Reshaping a minibinder for a Mycoplasmopsis DUF1934 protein

The surface this binder covers, on a DUF1934 domain-containing protein from Mycoplasmopsis, is a stretch of beta strands rich in hydrophobic side chains, bordered by loops that mix greasy and charged residues. A 76-residue minibinder lies across it, making contact through helices, loops and a short strand.

The target sequence is: MKIRFTSIQDHKIKNQEPKIVSFEADAEYDLFLDDEDPKQLQYHTYHFKEPSIGESNRIEINSERVNIFTGMSTLTMLKGQKAPNSFVKVDGTQFFLKPFLHEVVIEGNIKKFKYELFGPKDDLIGEFNVSIEELE

The starting binder is: SRRRLERIRAYEAFLEVMRRLFSNGPFLPSNLTPEERAAMRRLREAFPDDPDFLRDLPDFPDDDSEEAIEENARRR

The predicted pose of the binder on its target:
């Protein structure tokens, strides 16, 4: 499946404008049900490579949760709260982060979500607006 | 105190690294620079007794006690 990925990230630093990243990628799409999820919600799952550096990733999206897995990081998000257990791994050490998922929109071939990413002292790292559009 | 200032500086450097790593959205570049790797190492070393490394750290300890400083030095 071909997708268009778009991300707008804003670090909320004075005199720094939001940055937009957009690209097309070949994605492996699947519906995934986590049998241990008490709500039994299916994830829309996308596995693709970021084209400039070739970094593989997996993004899992449902109406309540978003999970993002890369080589160095795991972001696990739950709508409406700062979620635990997200991290960046460097030299065998997990450096924990706290994402806050604000919104998920699932509209046919378009999935969007918005989150803030906080450090362990609740300092804002950035605000992220992400869109995945399924192309033919 | 010097120890508290080191912790504050290490944490501020960590935030700058995080902002750089997430500057292209949720995707991280494949490698940190040597300077960024050193900054992450300094943060880990600033909190050597935390096994889950800074899950939730509302305040930095302010420890000016001479005895605490010497005990921490002995544990290296």
């Amino acid at each position: 499946m071909k997708i268009r990925f778009t991300s707008i990230q804003d670090h909320k630093i004075k005199n720094q404008e939001p940055k937009i990243v957009s690209f097309e990628a070949d994605a492996e799409y699947d519906l995934f049900l986590d049998d241990e999820d008490p709500k039994q919600l299916q994830y829309h799952t996308y596995h693709f490579k970021e084209p400039s550096i070739g970094e593989s990733n997996r993004i899992e999206i449902n109406s309540e949760r978003v999970n993002i897995f890369t080589g160095m990081s795991t972001l696990t998000m739950l709508k409406g709260q700062k979620a635990p257990n997200s991290f960046v791994k460097v030299d065998g050490t997990q450096f924990f982060l706290k994402p806050f998922l604000h919104e998920v929109v699932i509209e046919g071939n378009i999935k969007k979500f918005k989150y803030e990413l906080f450090g362990p002292k609740d300092d804002l790292i950035g605000e992220f607006n992400v869109s995945i559009e399924e192309l033919e | 105190s010097r120890r508290r200032l080191e912790r504050i500086r290490a944490y501020e450097a960590f935030l700058e690294v995080m902002r750089r790593l997430f500057s292209n959205g949720p995707f991280l570049p494949s490698n940190l620079t040597p300077e960024e790797r050193a900054a992450m190492r300094r943060l880990r070393e600033a909190f050597p007794d935390d096994p889950d490394f800074l899950r939730d750290l509302p305040d930095f300890p302010d420890d000016d006690s001479e005895e605490a400083i010497e005990e921490n030095a002995r544990r290296r």

The binder's first helix sets F14, M18 and F22 around target L97. In the following loop, P26 and F27 meet target F5, and the second helix rests M40 and L43 on target F95.

All structures and outcomes here are computed, and none is measured in an experiment. Each variant is built from and compared with the reference, the best design so far.

Consider L15->H, R19->H and N24->L, which together are predicted to leave binding about the same. The histidine at 15 forms a hydrogen bond with target D123, while positions 19 and 24 give up theirs to the target's L124 backbone and K19. Those polar links appear replaceable, and the starting design remains the reference.

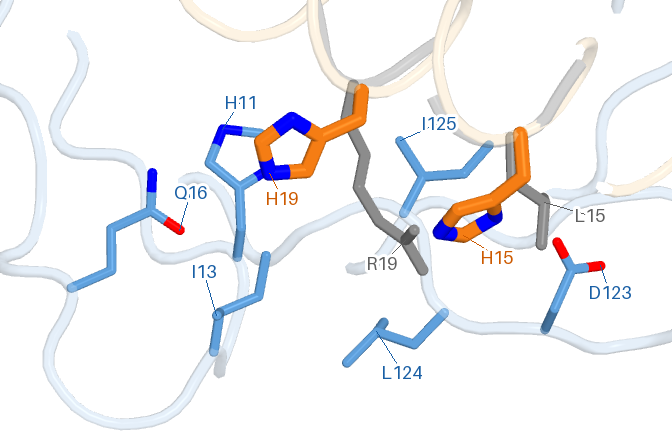
R19->H and L15->H near target H11, I13, D123 and I125, with old side chains gray, new ones orange and target residues blue. These views use one predicted model apiece and draw its polar contacts as dashes; the text goes by what most predictions agree on, which may be fewer bonds.

For the M18->W, F22->W and R37->K variant, predicted affinity declines sharply. Both tryptophans still reach target V88 and L97, but the lysine loses the salt bridge that R37 makes with target D91, and the binder's loop sheds contacts at P26, F27 and L28. Two bulky rings on adjacent helical turns may crowd the interface, though no single change can be blamed.

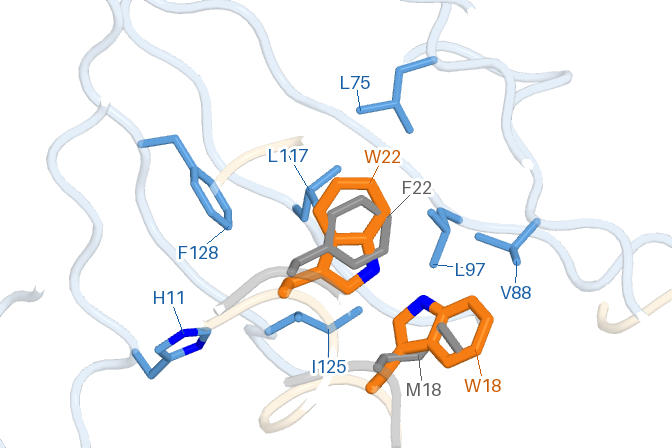
F22->W and M18->W among target V88, L97, L117, I125 and F128.

Next to be evaluated is F22->W with P29->I, and the modelled binder is about as tight as the reference. The tryptophan keeps the phenylalanine's hydrophobic partners and adds target S73, while position 29 still only grazes target I53. A larger aromatic evidently fits at 22, which suggests that the previous loss comes from M18->W, R37->K or the combination.

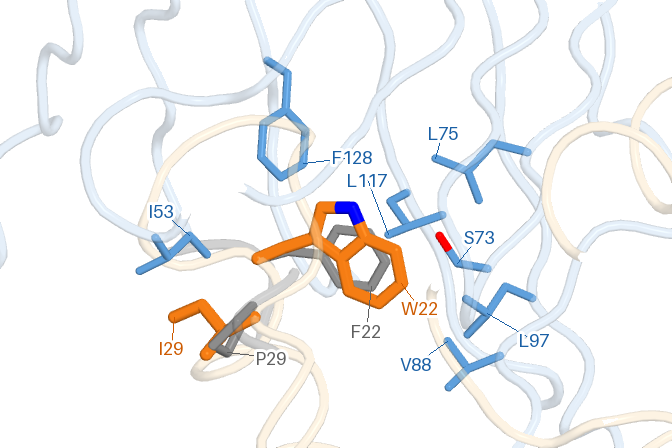
F22->W and P29->I with target I53, S73, L75, L97 and F128.

The set L21->E, L28->I and L54->A seems to leave predicted affinity intact. Binder L21 has little contact to lose. The isoleucine at 28 keeps target V88 but lets go of M72 and S73, and the alanine at 54 touches target F95 instead of P120. New contacts from the binder's P29 and S30 may compensate.

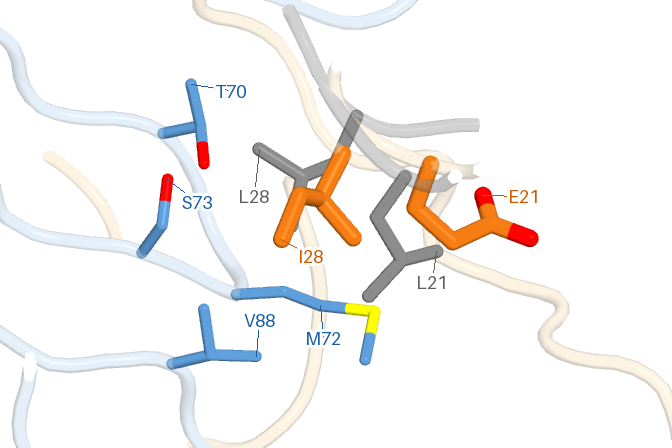
L28->I and L21->E beside target M72, S73 and V88.

Were the binder to take on F14->L, P26->M and M40->W, the expected result would be a large loss of binding. The leucine at 14 no longer reaches target L97 and P120. The methionine at 26 extends to target I59, F113 and V130, and the tryptophan adds target V88 and T93, so extra contacts are no guarantee of a gain. Losing an aromatic ring or proline's rigidity could outweigh them.

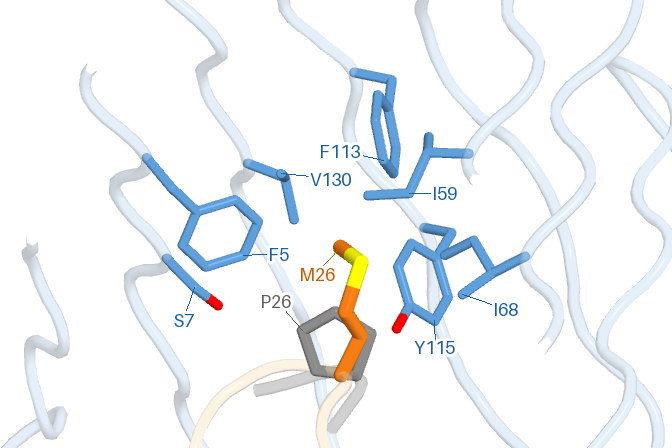
P26->M among target F5, I59, I68, F113 and V130.

Modelled engagement of the target by the L15->S and L54->M variant persists essentially unchanged. The serine swaps packing against target D123 for a hydrogen bond, a reasonable exchange beside an acidic side chain. Position 54 moves from target P120 to T93 and F95.

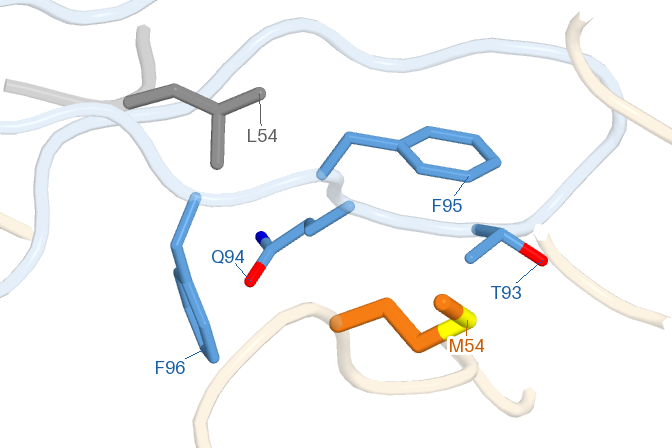
L54->M near target T93 and F95, with the old binder laid onto the new pose.

Consider P29->M with R44->E, a pair that tends to leave computed binding alone. The methionine only brushes the surface. The glutamate keeps a hydrogen bond to target T93 despite the reversed charge, plausibly because a threonine hydroxyl can both donate and accept.

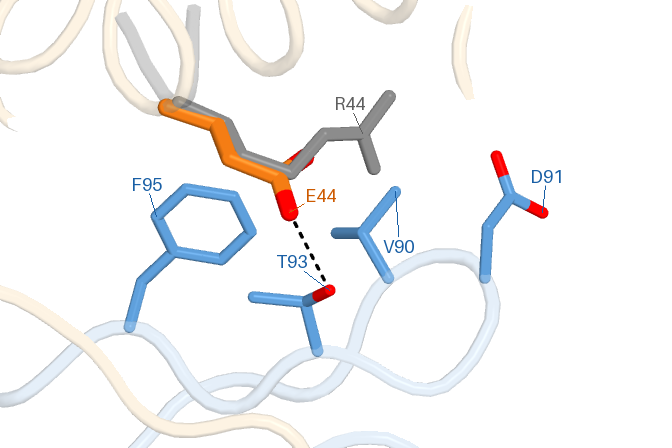
R44->E near target D91, T93 and F95.

For the L15->M, L54->M and R55->H variant, predicted affinity holds steady. Position 15 adds target I125, position 54 again settles on target T93 and F95, and the histidine pairs its backbone with that of target Q94. The old hydrogen bond to target N85 is gone, perhaps offsetting these gains.

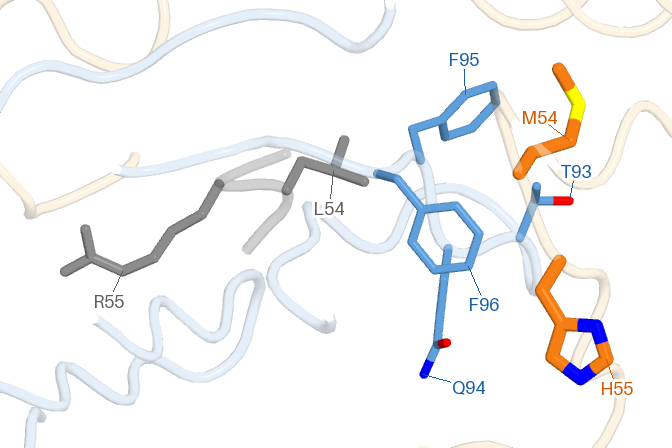
R55->H and L54->M along target T93 to F96, with the old binder laid onto the new pose.

Now F53->V, D63->P and A73->Y are evaluated, and the result is predicted to bind more tightly than the reference. Where F53 leans on target T93 and F95, the valine touches target P120 and makes a backbone hydrogen bond with target F96, consistent with valine's preference for extended conformations. In the third helix, the tyrosine reaches target R58 and F69, where alanine has no lasting contact. Position 63 stays off the target. The credit cannot be divided, and all three changes pass into the new reference.

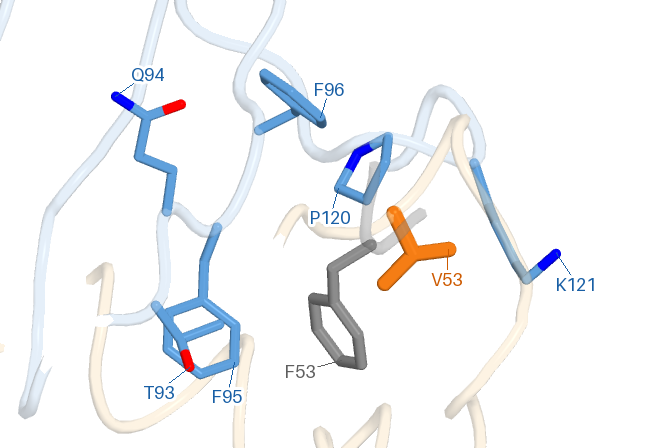
F53->V beside target T93, F95, F96 and P120.

The combination Y11->E, R19->L and R44->S seems to diminish predicted affinity. The glutamate loses the tyrosine's contact with target P120 and its hydrogen bond to the target's K121 backbone, and puts negative charge near target D123. Positions 19 and 44 also lose hydrogen bonds, to target H11, L124 and T93, so the cost may be cumulative.

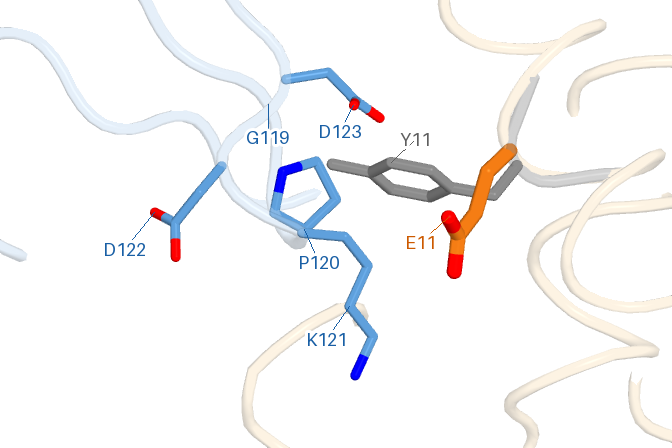
Y11->E facing target P120, K121 and D123.

Were the binder to adopt L28->P, L43->M and D64->S, no real change in binding would be expected. The proline keeps target S73 but not M72 or V88, the methionine takes over leucine's place on target F95, and the serine gains a contact with target E55. These small trades appear to cancel.

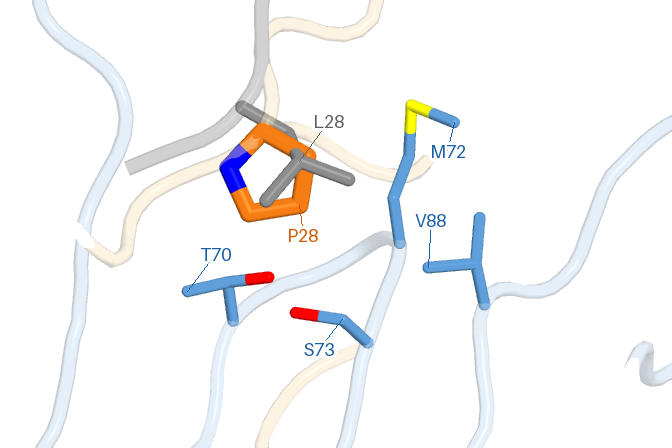
L28->P near target M72, S73 and V88.

Computed engagement by the L21->Q, R37->L and L43->P variant wanes steeply. The glutamine makes no lasting contact, and leucine at 37 cannot form the salt bridge to target D91. The proline still touches target F95, but it sits in the second helix, where its missing backbone NH could disturb the fold. Either of the latter two changes is a plausible cause.

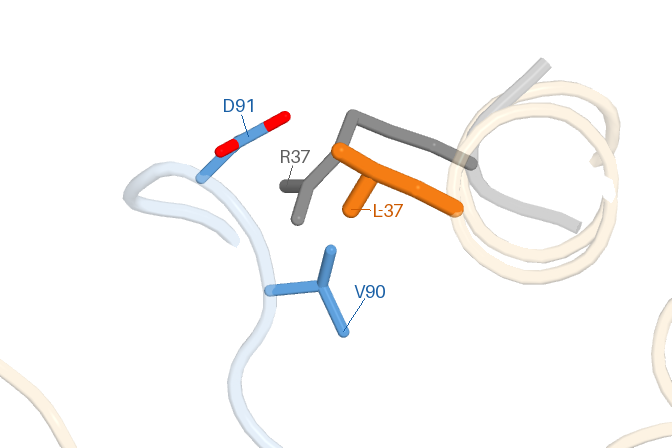
R37->L beside target V90 and D91.

For the M18->F, N24->F and Y73->E variant, modelled affinity falls a long way. The ring at 18 meets the same partners as methionine, and the ring at 24 rests on target V21, but the glutamate abandons target R58 and F69. Binder L28 also slips off target M72 and S73. An aromatic at 18 again accompanies a large loss, although removing Y73 may matter as much.

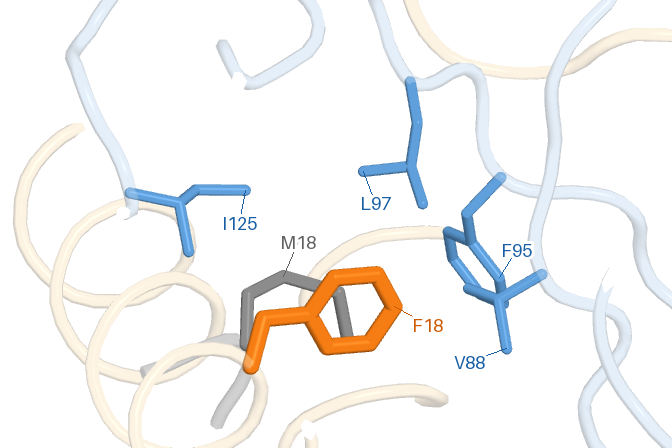
M18->F among target V88, F95, L97 and I125.

With F22->N, L54->I and R75->H under evaluation, the prediction is a looser binder than the reference. The small, polar asparagine gives up target L75, V88, L97 and L117, and binder F27 shifts away from target F5, F23 and F48. Position 54 keeps its partners and 75 has none, so the vacated hydrophobic pocket is the likeliest explanation.

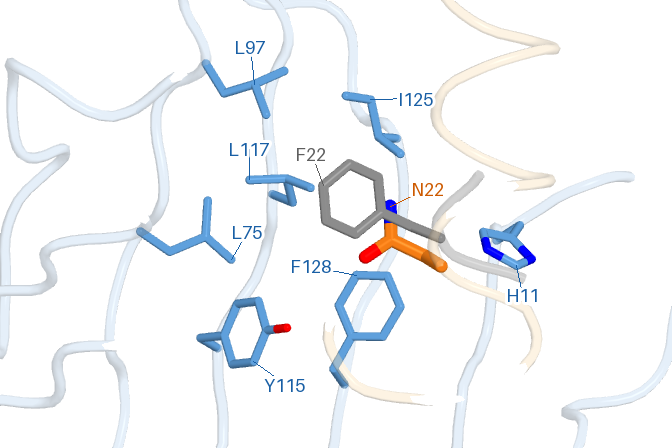
F22->N among target L75, L97, L117 and F128.

Pairing Y11->E with L28->P seems to enhance predicted affinity, and both join the reference. The glutamate again touches target K121 and sits near the like charge of target D123. This time the proline holds both target M72 and S73, while binder F14 gains target F95 and L97, and binder P29 gains target I53. A stiffer loop may help its neighbours settle. Still, these changes appear earlier in a losing and a neutral variant respectively, and the contacts do not fully explain their joint success.

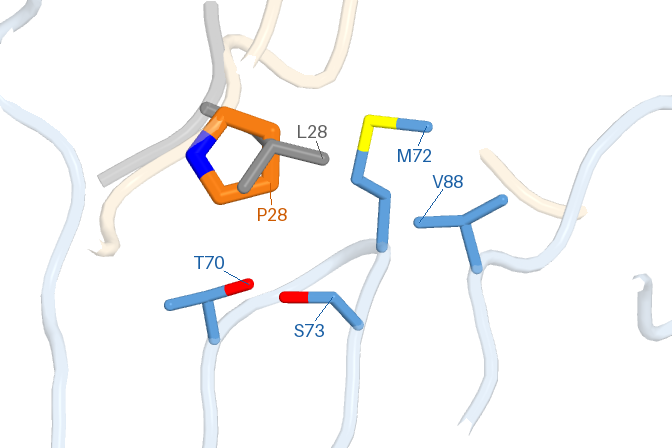
L28->P with target T70, M72, S73 and V88.

Were the binder to take on E11->M and D56->W, predicted binding would stay about level. The methionine removes the like-charge pairing with target D123 and reaches target P120. The tryptophan trades a hydrogen bond to target T93 for packing on target G92 and T93. Either the effects balance or both are small.

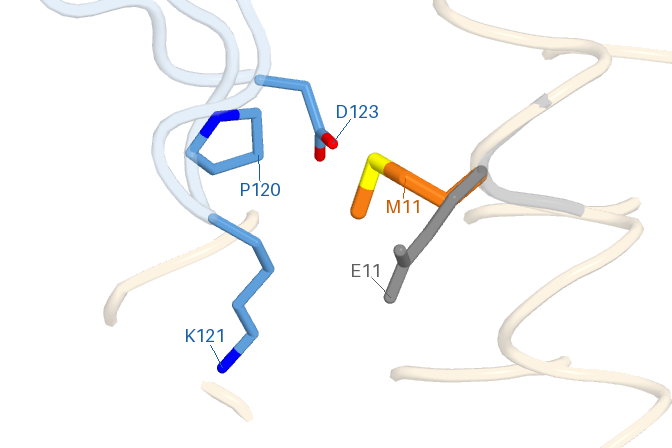
E11->M near target P120, K121 and D123.

Modelled engagement by the N24->R, R55->P and D56->V variant weakens. Positions 24 and 56 lose hydrogen bonds to target K19 and T93. The proline, in the binder's short strand, loses the backbone pairing with target Q94, and the whole pose shifts. Proline cannot donate a backbone hydrogen bond, making disrupted strand pairing a reasonable suspect.

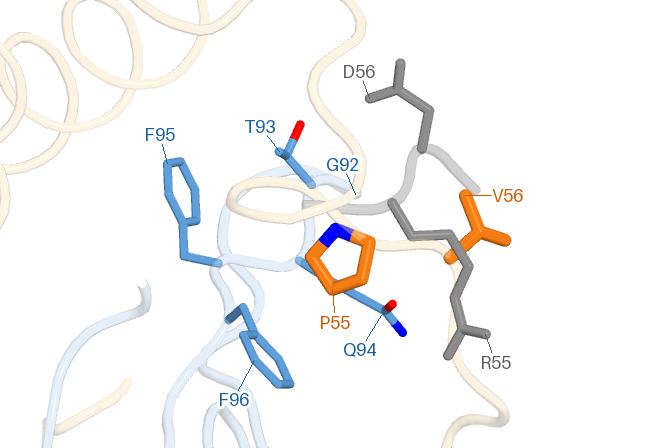
R55->P and D56->V along target G92 to F96.

The best design overall carries Y11->E, L28->P, F53->V, D63->P and A73->Y, and is predicted to bind far better than the start, with a confidently modelled interface.

Its sequence is: SRRRLERIRAEEAFLEVMRRLFSNGPFPPSNLTPEERAAMRRLREAFPDDPDVLRDLPDFPDPDSEEAIEENYRRR

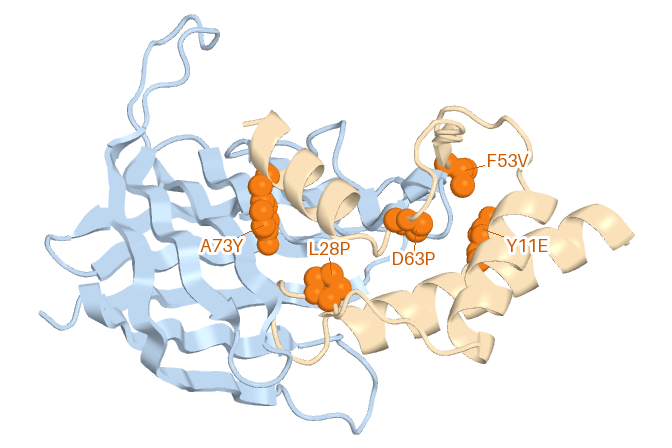
The whole final complex, with the target pale blue, the binder pale orange and side chains that differ from the start as orange spheres.

Against this target, the predictions favor a hydrophobic centre built from binder F14, a flexible M18 and an aromatic at 22, with P26 and F27 against target F5, and M40 and a leucine or methionine at 43 against target F95. Around it, they favor R37 paired with target D91, an extended backbone from 53 to 57 bonded along target G92 to F96, and Y73 against target R58 and F69. V53, P63 and Y73 are supported as a group, as are E11 and P28, while binder positions 15, 29 and 54 accept varied side chains.

The predictions argue against a small polar residue at 22, aromatics at 18, replacing R37, combining L14 with M26 and W40, stripping several hydrogen bonds at once, and proline at 43 in the helix or 55 in the strand. Each warning is an inference from changes made together.